Student: How does a binder grip a surface where aromatic rings sit among charged side chains and hydroxyls?

Tutor: It has to cover the rings while giving any buried polar group a partner. That is the problem this largely helical site poses on D,D-heptose 1,7-bisphosphate phosphatase from a Saprospiraceae bacterium. Every structure and binding effect here is computed, not measured.

Student: The target's sequence is: MILKSSDKSPFCLFMDRDGVINELLPGDYVKNISEFHFRENVLTGLAKLTQLTPYLFIITNQQGIGKGIMSETDLFLVHQYMSEQIIKYGGQLAGIYHCPHLESDDCPCRKPKTGMIEKIYFDFPEILDYPKLLIGDSATDLELGIKIGASCFGMRHGHNTLANWSGYESIEVHQFDEFVEHCIRLENGSTI

The starting nanobody, numbered sequentially rather than by an antibody scheme, is: QVQLVETGGGLVQPGGSLRLSCTASGFTFRFHPMTWYRQAPGKQRELVAVISSDGSDTNYTDSVRGRFTISRDNTKNMVYLQMNSLKPEDTAVYYCNVGNGNSWGQGTQVTVSS

Computed backbone of the complex, before any changes:
Amino acid sequence: MILKSSDKSPFCLFMDRDGVINELLPGDYVKNISEFHFRENVLTGLAKLTQLTPYLFIITNQQGIGKGIMSETDLFLVHQYMSEQIIKYGGQLAGIYHCPHLESDDCPCRKPKTGMIEKIYFDFPEILDYPKLLIGDSATDLELGIKIGASCFGMRHGHNTLANWSGYESIEVHQFDEFVEHCIRLENGSTI
Amino acid sequence: QVQLVETGGGLVQPGGSLRLSCTASGFTFRFHPMTWYRQAPGKQRELVAVISSDGSDTNYTDSVRGRFTISRDNTKNMVYLQMNSLKPEDTAVYYCNVGNGNSWGQGTQVTVSS
């Protein structure tokens, strides 16, 4: 167990999108609904997580926008479809946040920088002192998690077998329902 | 708490114009795309228009493209829908929303009738 808070507040979950929620397109970007495929057990898992906390967030780097490969409204339509499916299965996201910039833009929002988290804190100031969990599929995600004091999970799948996050304290999972089991166990272990 | 208040609806003849306004609060307006939806009697709510957080990118459902214009004012936390060349099939209750949010206001009725 790597949750670092002993308080009684509901936890906040920060989730990467590509490789966690949806199947990663190696070397490419999800640009439309036909390219977006939920990973196994994600929809049912999000429904369960919604029963534990209202604070489910997606934070995603979307450099395809900065490259001119897709538009802000293309991304919105993908996220509209994603959200509709999540709601249909009984889940509910509190928010979706993205960074549209090129890495070379040196913006404040591209992970592992904290700009998207700071936007979430502006929108949800009550969560500032709540326990935080983060799940991602890259060292960039886990670095962000450490910076914000989150308990971290690394999602291992067939497209990131070489990703190395051994320098960041984390629990490795291979399926979304495995991650959900950790969240349930942490919630049941909280006696207050 | 997200609050969305739509105004500007009314009765108008075909070919007429209306401008809808939405006042938004309870979230940091400039961080989020804004949308307009509409719901005709007996039908599901459908997306009409979307505008990016900084206003630089817009998109529309095909039935309104070229007739409706979405815009926003991040200093006033307002989003607008300019509706021109109105048709009877545009008759609906119109709602604004924040991004892909699930918080809805009461909407504003637009009725296009001769």
């Amino acid at each position: 167990m790597i949750l670092k808070s002993s308080d009684k507040s509901p936890f906040c979950l920060f989730m990467d999108r590509d490789g966690v929620i949806n199947e990663l397109l190696p070397g490419d970007y999800v640009k439309n609904i036909s390219e977006f495929h939920f990973r196994e057990n994600v929809l049912t898992g999000l429904a369960k997580l919604t029963q534990l906390t209202p604070y489910l967030f997606i934070i995603t780097n979307q450099q395809g926008i900065g490259k001119g490969i897709m538009s802000e409204t293309d991304l919105f339509l993908v996220h509209q479809y994603m959200s509709e499916q999540i709601i249909k299965y009984g889940g509910q996201l509190a928010g979706i946040y993205h960074c549209p910039h090129l890495e070379s833009d040196d913006c404040p929002c591209r992970k592992p920088k904290t700009g998207m988290i700071e936007k979430i804190y502006f929108d949800f100031p009550e969560i500032l002192d709540y326990p935080k969990l983060l799940i991602g599929d890259s060292a960039t995600d886990l670095e962000l998690g450490i910076k914000i004091g989150a308990s971290c999970f690394g999602m291992r799948h067939g497209h990131n077998t070489l990703a190395n996050w051994s320098g960041y304290e984390s629990i490795e999972v291979h399926q979304f329902d495995e991650f959900v089991e950790h969240c349930i166990r942490l919630e049941n272990g909280s006696t207050i | 708490q997200v609050q969305l208040v739509e105004t500007g609806g009314g009765l108008v003849q075909p070919g007429g114009s209306l401008r809808l306004s939405c006042t938004a609060s309870g979230f940091t307006f400039r961080f989020h795309p804004m949308t307009w939806y509409r719901q005709a009697p007996g039908k599901q709510r459908e997306l009409v228009a979307v505008i990016s957080s900084d206003g630089s990118d817009t998109n529309y459902t095909d039935s309104v493209r070229g007739r409706f214009t979405i815009s926003r004012d991040n200093t006033k936390n307002m989003v607008y829908l300019q509706m021109n060349s109105l048709k009877p099939e545009d008759t609906a209750v119109y709602y604004c929303n924040v991004g892909n949010g699930n918080s809805w206001g009461q909407g504003t009725q637009v009725t296009v009738s001769s």

Each trial alters the template, the best design so far. Is complex formation favoured or disfavoured by changing the binder's threonine 28 to alanine?

Tutor: Neither, in the prediction, so the template stays. This CDR1 residue loses its side-chain hydrogen bond to target Asp123, but keeps the one from its backbone and now rests against target Phe122. The hydroxyl seems dispensable.

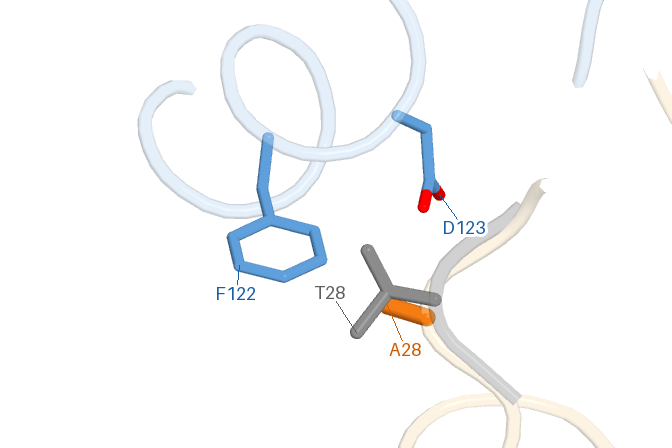
Threonine 28 (old, gray) to alanine (new, orange), with target Phe122 and Asp123 in blue. In every panel, a dashed line is a polar contact in that particular model; some don't hold up in repeat predictions, and the text doesn't count them.

Student: Is the glycine 101 to arginine variant a stronger or weaker binder than the template?

Tutor: Far stronger, as modelled, and it becomes the template. Glycine in this CDR3 position has no lasting contact. Arginine reaches three target residues, forming a salt bridge with Asp123, hydrogen bonding to Tyr97 and lying against Phe124. Its long, positive side chain plausibly suits this acidic, aromatic patch.

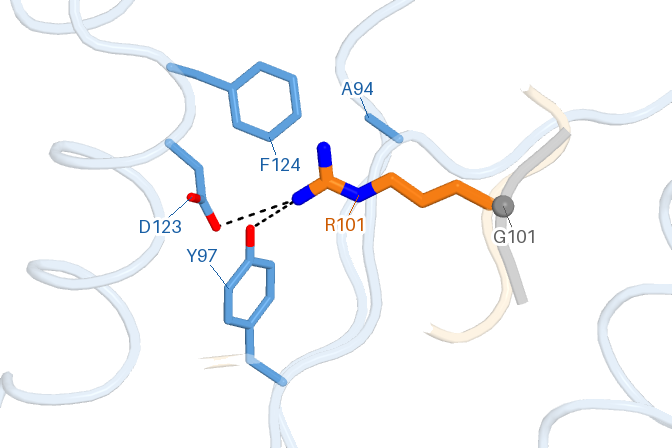
Glycine 101 to arginine, with target Ala94, Tyr97, Asp123 and Phe124.

Student: Will threonine 35 to glutamate, serine 52 to arginine and aspartate 57 to valine let the binder engage more strongly?

Tutor: No, predicted binding is far weaker, with no reliable placement. In the template, binder Thr35 touches target Phe76, binder Ser52 touches target Glu72, and binder Asp57 hydrogen bonds to target Ser71 and Thr73. Putting charge beside a ring or removing those bonds could be costly, but the effects cannot be separated.

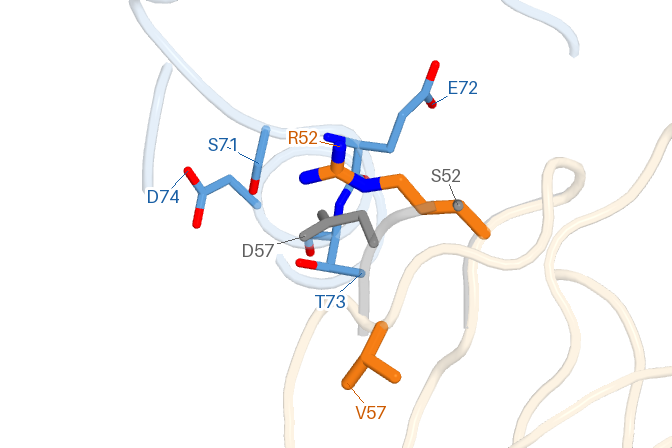
Aspartate 57 to valine and serine 52 to arginine, overlaid on the earlier pose near target Ser71 through Asp74.

Student: Do phenylalanine 27 to tryptophan, aspartate 57 to glutamate and arginine 101 to lysine hurt binding?

Tutor: Yes, they are predicted to. The tryptophan leans on target Asp123 and Phe124. The glutamate bonds to the target backbone but misses the Ser71 and Thr73 hydroxyls, while the lysine only grazes target Ala94. Both charges are preserved, so geometry may matter, though no single change can be blamed.

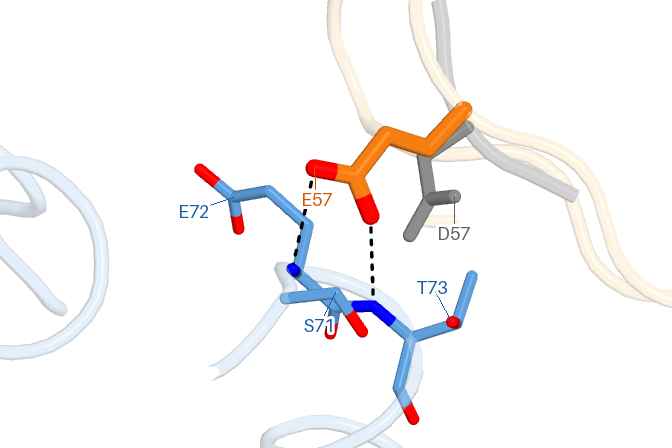
Aspartate 57 to glutamate, with target Ser71, Glu72 and Thr73.

Student: Tell me whether arginine 101 to glutamine affects binding.

Tutor: It seems to: modelled binding weakens greatly. One hydrogen bond to the backbone of target Ala94 replaces arginine's three contacts. The shorter, neutral amide appears a poor substitute.

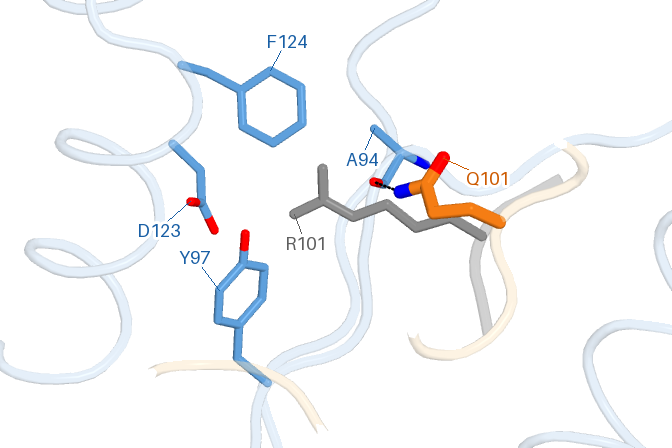
Arginine 101 to glutamine, with target Ala94, Tyr97, Asp123 and Phe124.

Student: Is binding lower or higher after threonine 28 to proline, glycine 99 to alanine and asparagine 100 to leucine?

Tutor: Much lower, by prediction, and no dependable complex emerges. Proline lacks a backbone NH, which could break the bond to target Asp123. In CDR3, Gly99 skims target Phe76 and Asn100 meets target Phe76, His79 and Ile96, so crowding is another possibility.

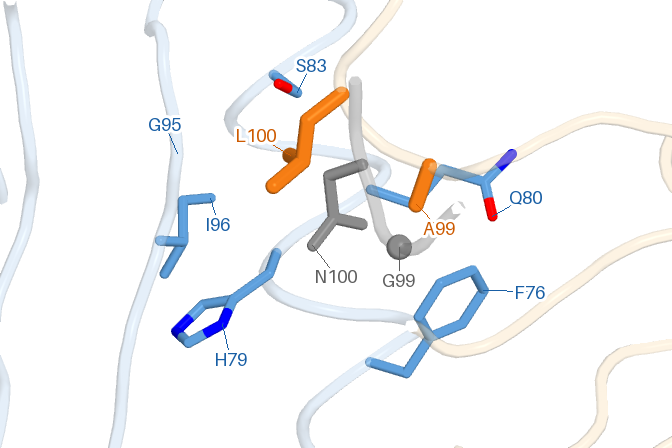
Asparagine 100 to leucine and glycine 99 to alanine, near target Phe76, His79 and Ile96.

Student: Is complex formation favoured or disfavoured by aspartate 57 to tyrosine?

Tutor: Strongly disfavoured in the model, which cannot place the binder confidently. This CDR2 aspartate accepts hydrogen bonds from the hydroxyls of target Ser71 and Thr73 and from the latter's backbone. A bulky ring probably cannot reproduce that arrangement.

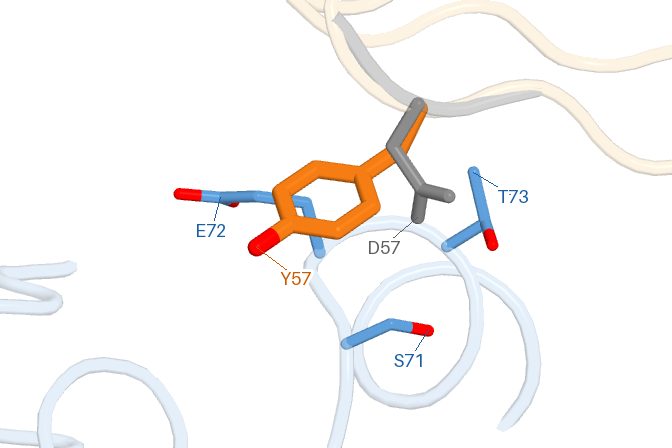
Aspartate 57 to tyrosine, overlaid on the earlier pose beside target Ser71, Glu72 and Thr73.

Student: Does aspartate 57 to asparagine make a stronger or weaker binder?

Tutor: A far weaker one is predicted, again without a trustworthy pose. Asparagine is nearly the same size, which suggests that the target's clustered donors want a charged group with two accepting oxygens.

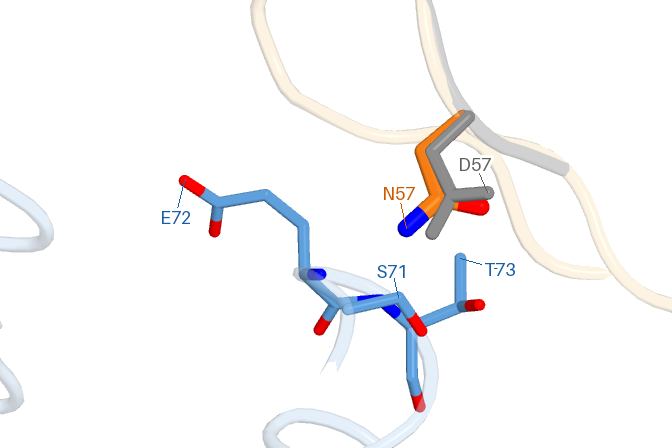
Aspartate 57 to asparagine, overlaid on the earlier pose beside target Ser71, Glu72 and Thr73.

Student: Will glycine 55 to aspartate let the binder engage more strongly?

Tutor: No, about as strongly, as computed. Neither residue at this CDR2 position makes steady contact with the target, and the template keeps its glycine.

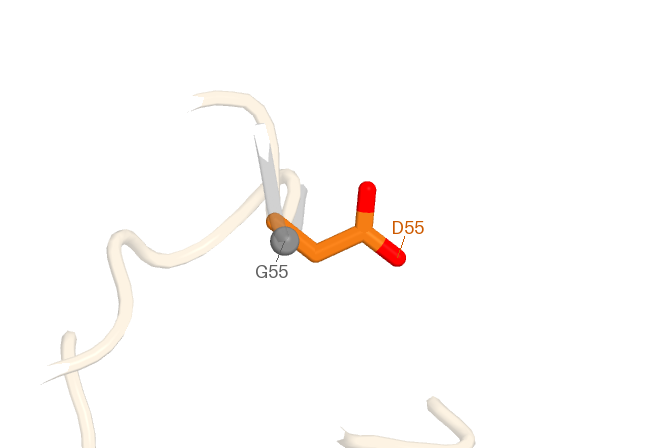
Glycine 55 to aspartate, with no target residue near enough to draw.

Student: Do threonine 28 to alanine, proline 33 to phenylalanine and asparagine 100 to phenylalanine hurt binding?

Tutor: No, they help predicted binding, and all three enter the template. Where the CDR1 proline touches only target Phe76, its replacement also reaches target Glu72 and His98. Binder Phe100 keeps asparagine's partners and adds target Gln80, and binder Ala28 again meets target Phe122. Since the alanine alone is neutral on the starting design, the rings around target Phe76 are the likelier cause, though neither is tested singly.

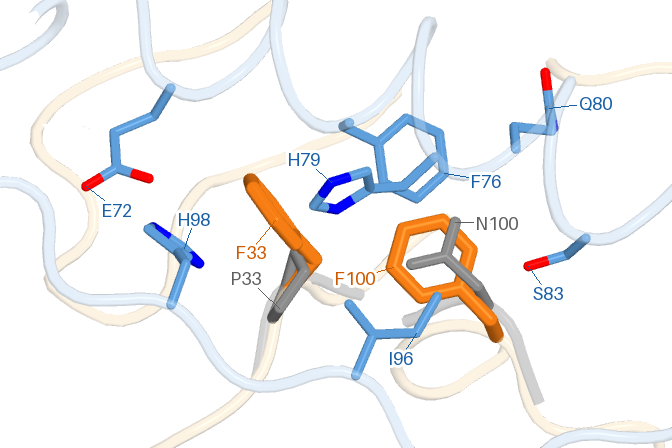
Asparagine 100 and proline 33 each to phenylalanine, near target Glu72, Phe76, His79, Gln80 and His98.

Student: Tell me whether threonine 35 to leucine, phenylalanine 100 to asparagine and arginine 101 to tyrosine affect binding.

Tutor: They seem to: computed binding weakens sharply, leaving no credible pose. The variant gives up a ring against target Phe76 and the charge that pairs with target Asp123, and enlarges another neighbour of that phenylalanine. Any of these may contribute.

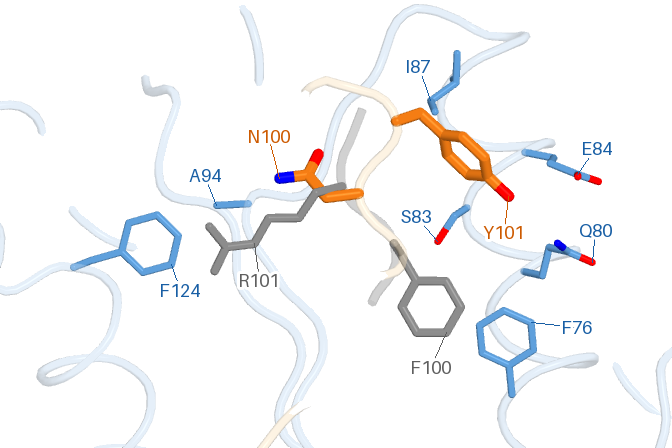
Arginine 101 to tyrosine and phenylalanine 100 to asparagine, overlaid on the earlier pose near target Phe76, Gln80 and Phe124.

Student: Is binding lower or higher after phenylalanine 29 to valine?

Tutor: Higher, in the prediction, and this becomes the template. Neither residue holds a contact with the target, so the effect may come from CDR1 settling differently. Binder Phe27 now rests on target Asp123 and Phe124, and binder Asn102 on target Ile87. Meanwhile binder Arg101 loses its salt bridge and its contact with target Phe124, so those are apparently not essential here.

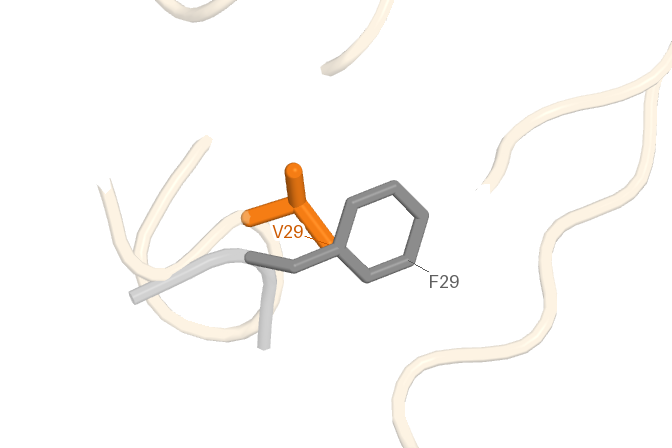
Phenylalanine 29 to valine, with no target residue near enough to draw.

Student: Is complex formation favoured or disfavoured by phenylalanine 31 to isoleucine?

Tutor: Heavily disfavoured, as modelled. The CDR1 ring spans target Lys119 and Phe122, whereas isoleucine reaches only the lysine. Binder Arg101 also loses a hydrogen bond to the backbone of target Ala94. Hydrophobicity without the ring's reach seems insufficient.

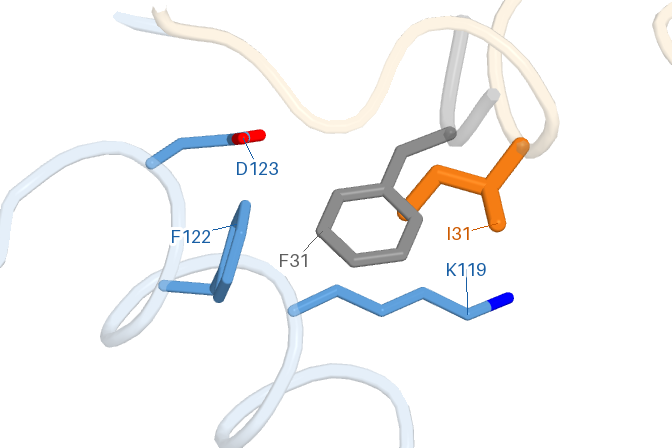
Phenylalanine 31 to isoleucine, with target Lys119, Phe122 and Asp123.

Student: Is the phenylalanine 27 to methionine variant stronger or weaker?

Tutor: Neither; it is predicted about on par, and the template stays. Methionine keeps the contact with target Asp123 but not Phe124, suggesting that the latter adds little.

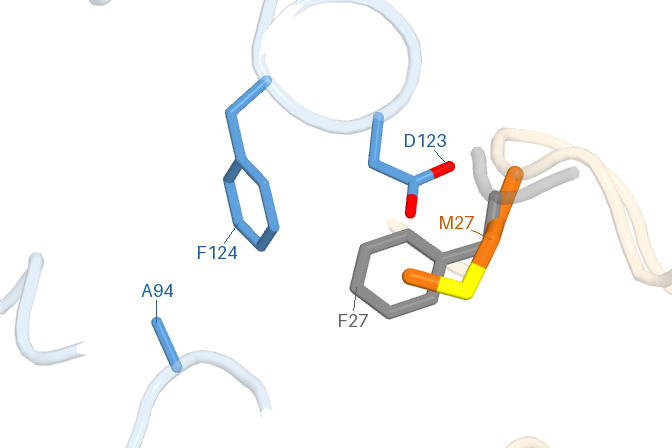
Phenylalanine 27 to methionine, with target Ala94, Asp123 and Phe124.

Student: Will histidine 32 to tyrosine let the binder engage more strongly?

Tutor: No, expected binding is far weaker. Both hydrogen bond to target Asp123, but tyrosine leaves target Tyr97 to lie against Lys119 and Asp123. Binder Phe27 and Ala28 lose their packing too, so the larger ring may displace CDR1.

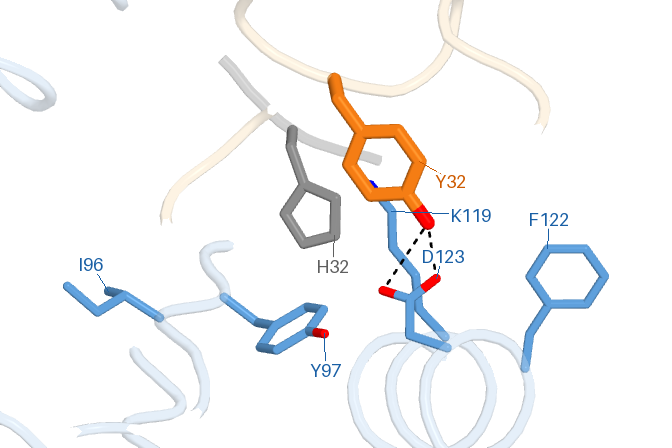
Histidine 32 to tyrosine, near target Tyr97, Lys119, Phe122 and Asp123.

Student: Does phenylalanine 100 to tyrosine hurt binding?

Tutor: Yes, badly, in the prediction. The ring abandons the patch around target Phe76 for target Asp123 and Phe124. Binder Arg101 gains a salt bridge with target Glu126, but binder Phe27 loses its contacts. Perhaps the original niche cannot accommodate a hydroxyl, and the binder shifts.

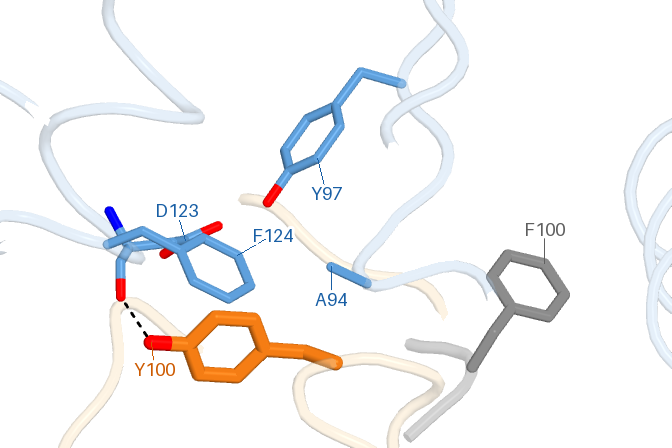
Phenylalanine 100 to tyrosine, with the old binder overlaid on the new pose near target Ala94, Tyr97, Asp123 and Phe124.

Student: Which design comes out best?

Tutor: The one carrying Ala28, Val29, Phe33, Phe100 and Arg101. It is predicted to bind far better than the start, with a confidently modelled interface: QVQLVETGGGLVQPGGSLRLSCTASGFAVRFHFMTWYRQAPGKQRELVAVISSDGSDTNYTDSVRGRFTISRDNTKNMVYLQMNSLKPEDTAVYYCNVGFRNSWGQGTQVTVSS

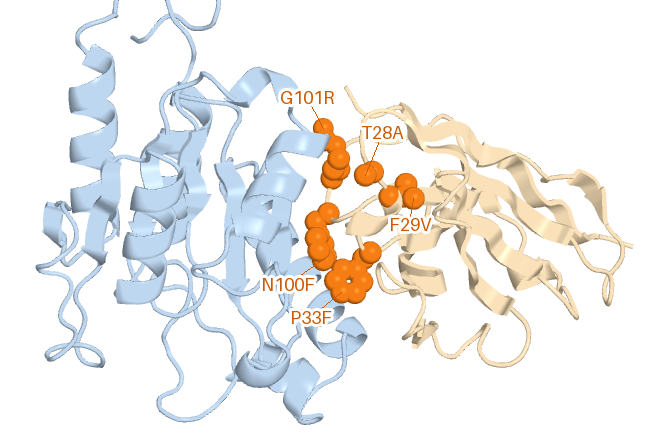
The final complex, with the target pale blue, the binder pale orange and the changed side chains as orange spheres.

Student: So what does this target want from a binder?

Tutor: The predictions favour phenylalanines at binder positions 33 and 100, taken together, around target Phe76, and aspartate at 57 facing target Ser71 and Thr73. In CDR1 they favour Phe31 against target Lys119 and Phe122, histidine at 32 between target Tyr97 and Asp123, and valine over phenylalanine at 29. Arginine is preferred at 101, although its partners vary, while positions 27, 28 and 55 tolerate some change.

They also argue against trusting resemblance at the key positions: asparagine at 57 and tyrosine at 100 look like small steps, yet both carry large predicted losses, as do isoleucine at 31, tyrosine at 32 and glutamine at 101.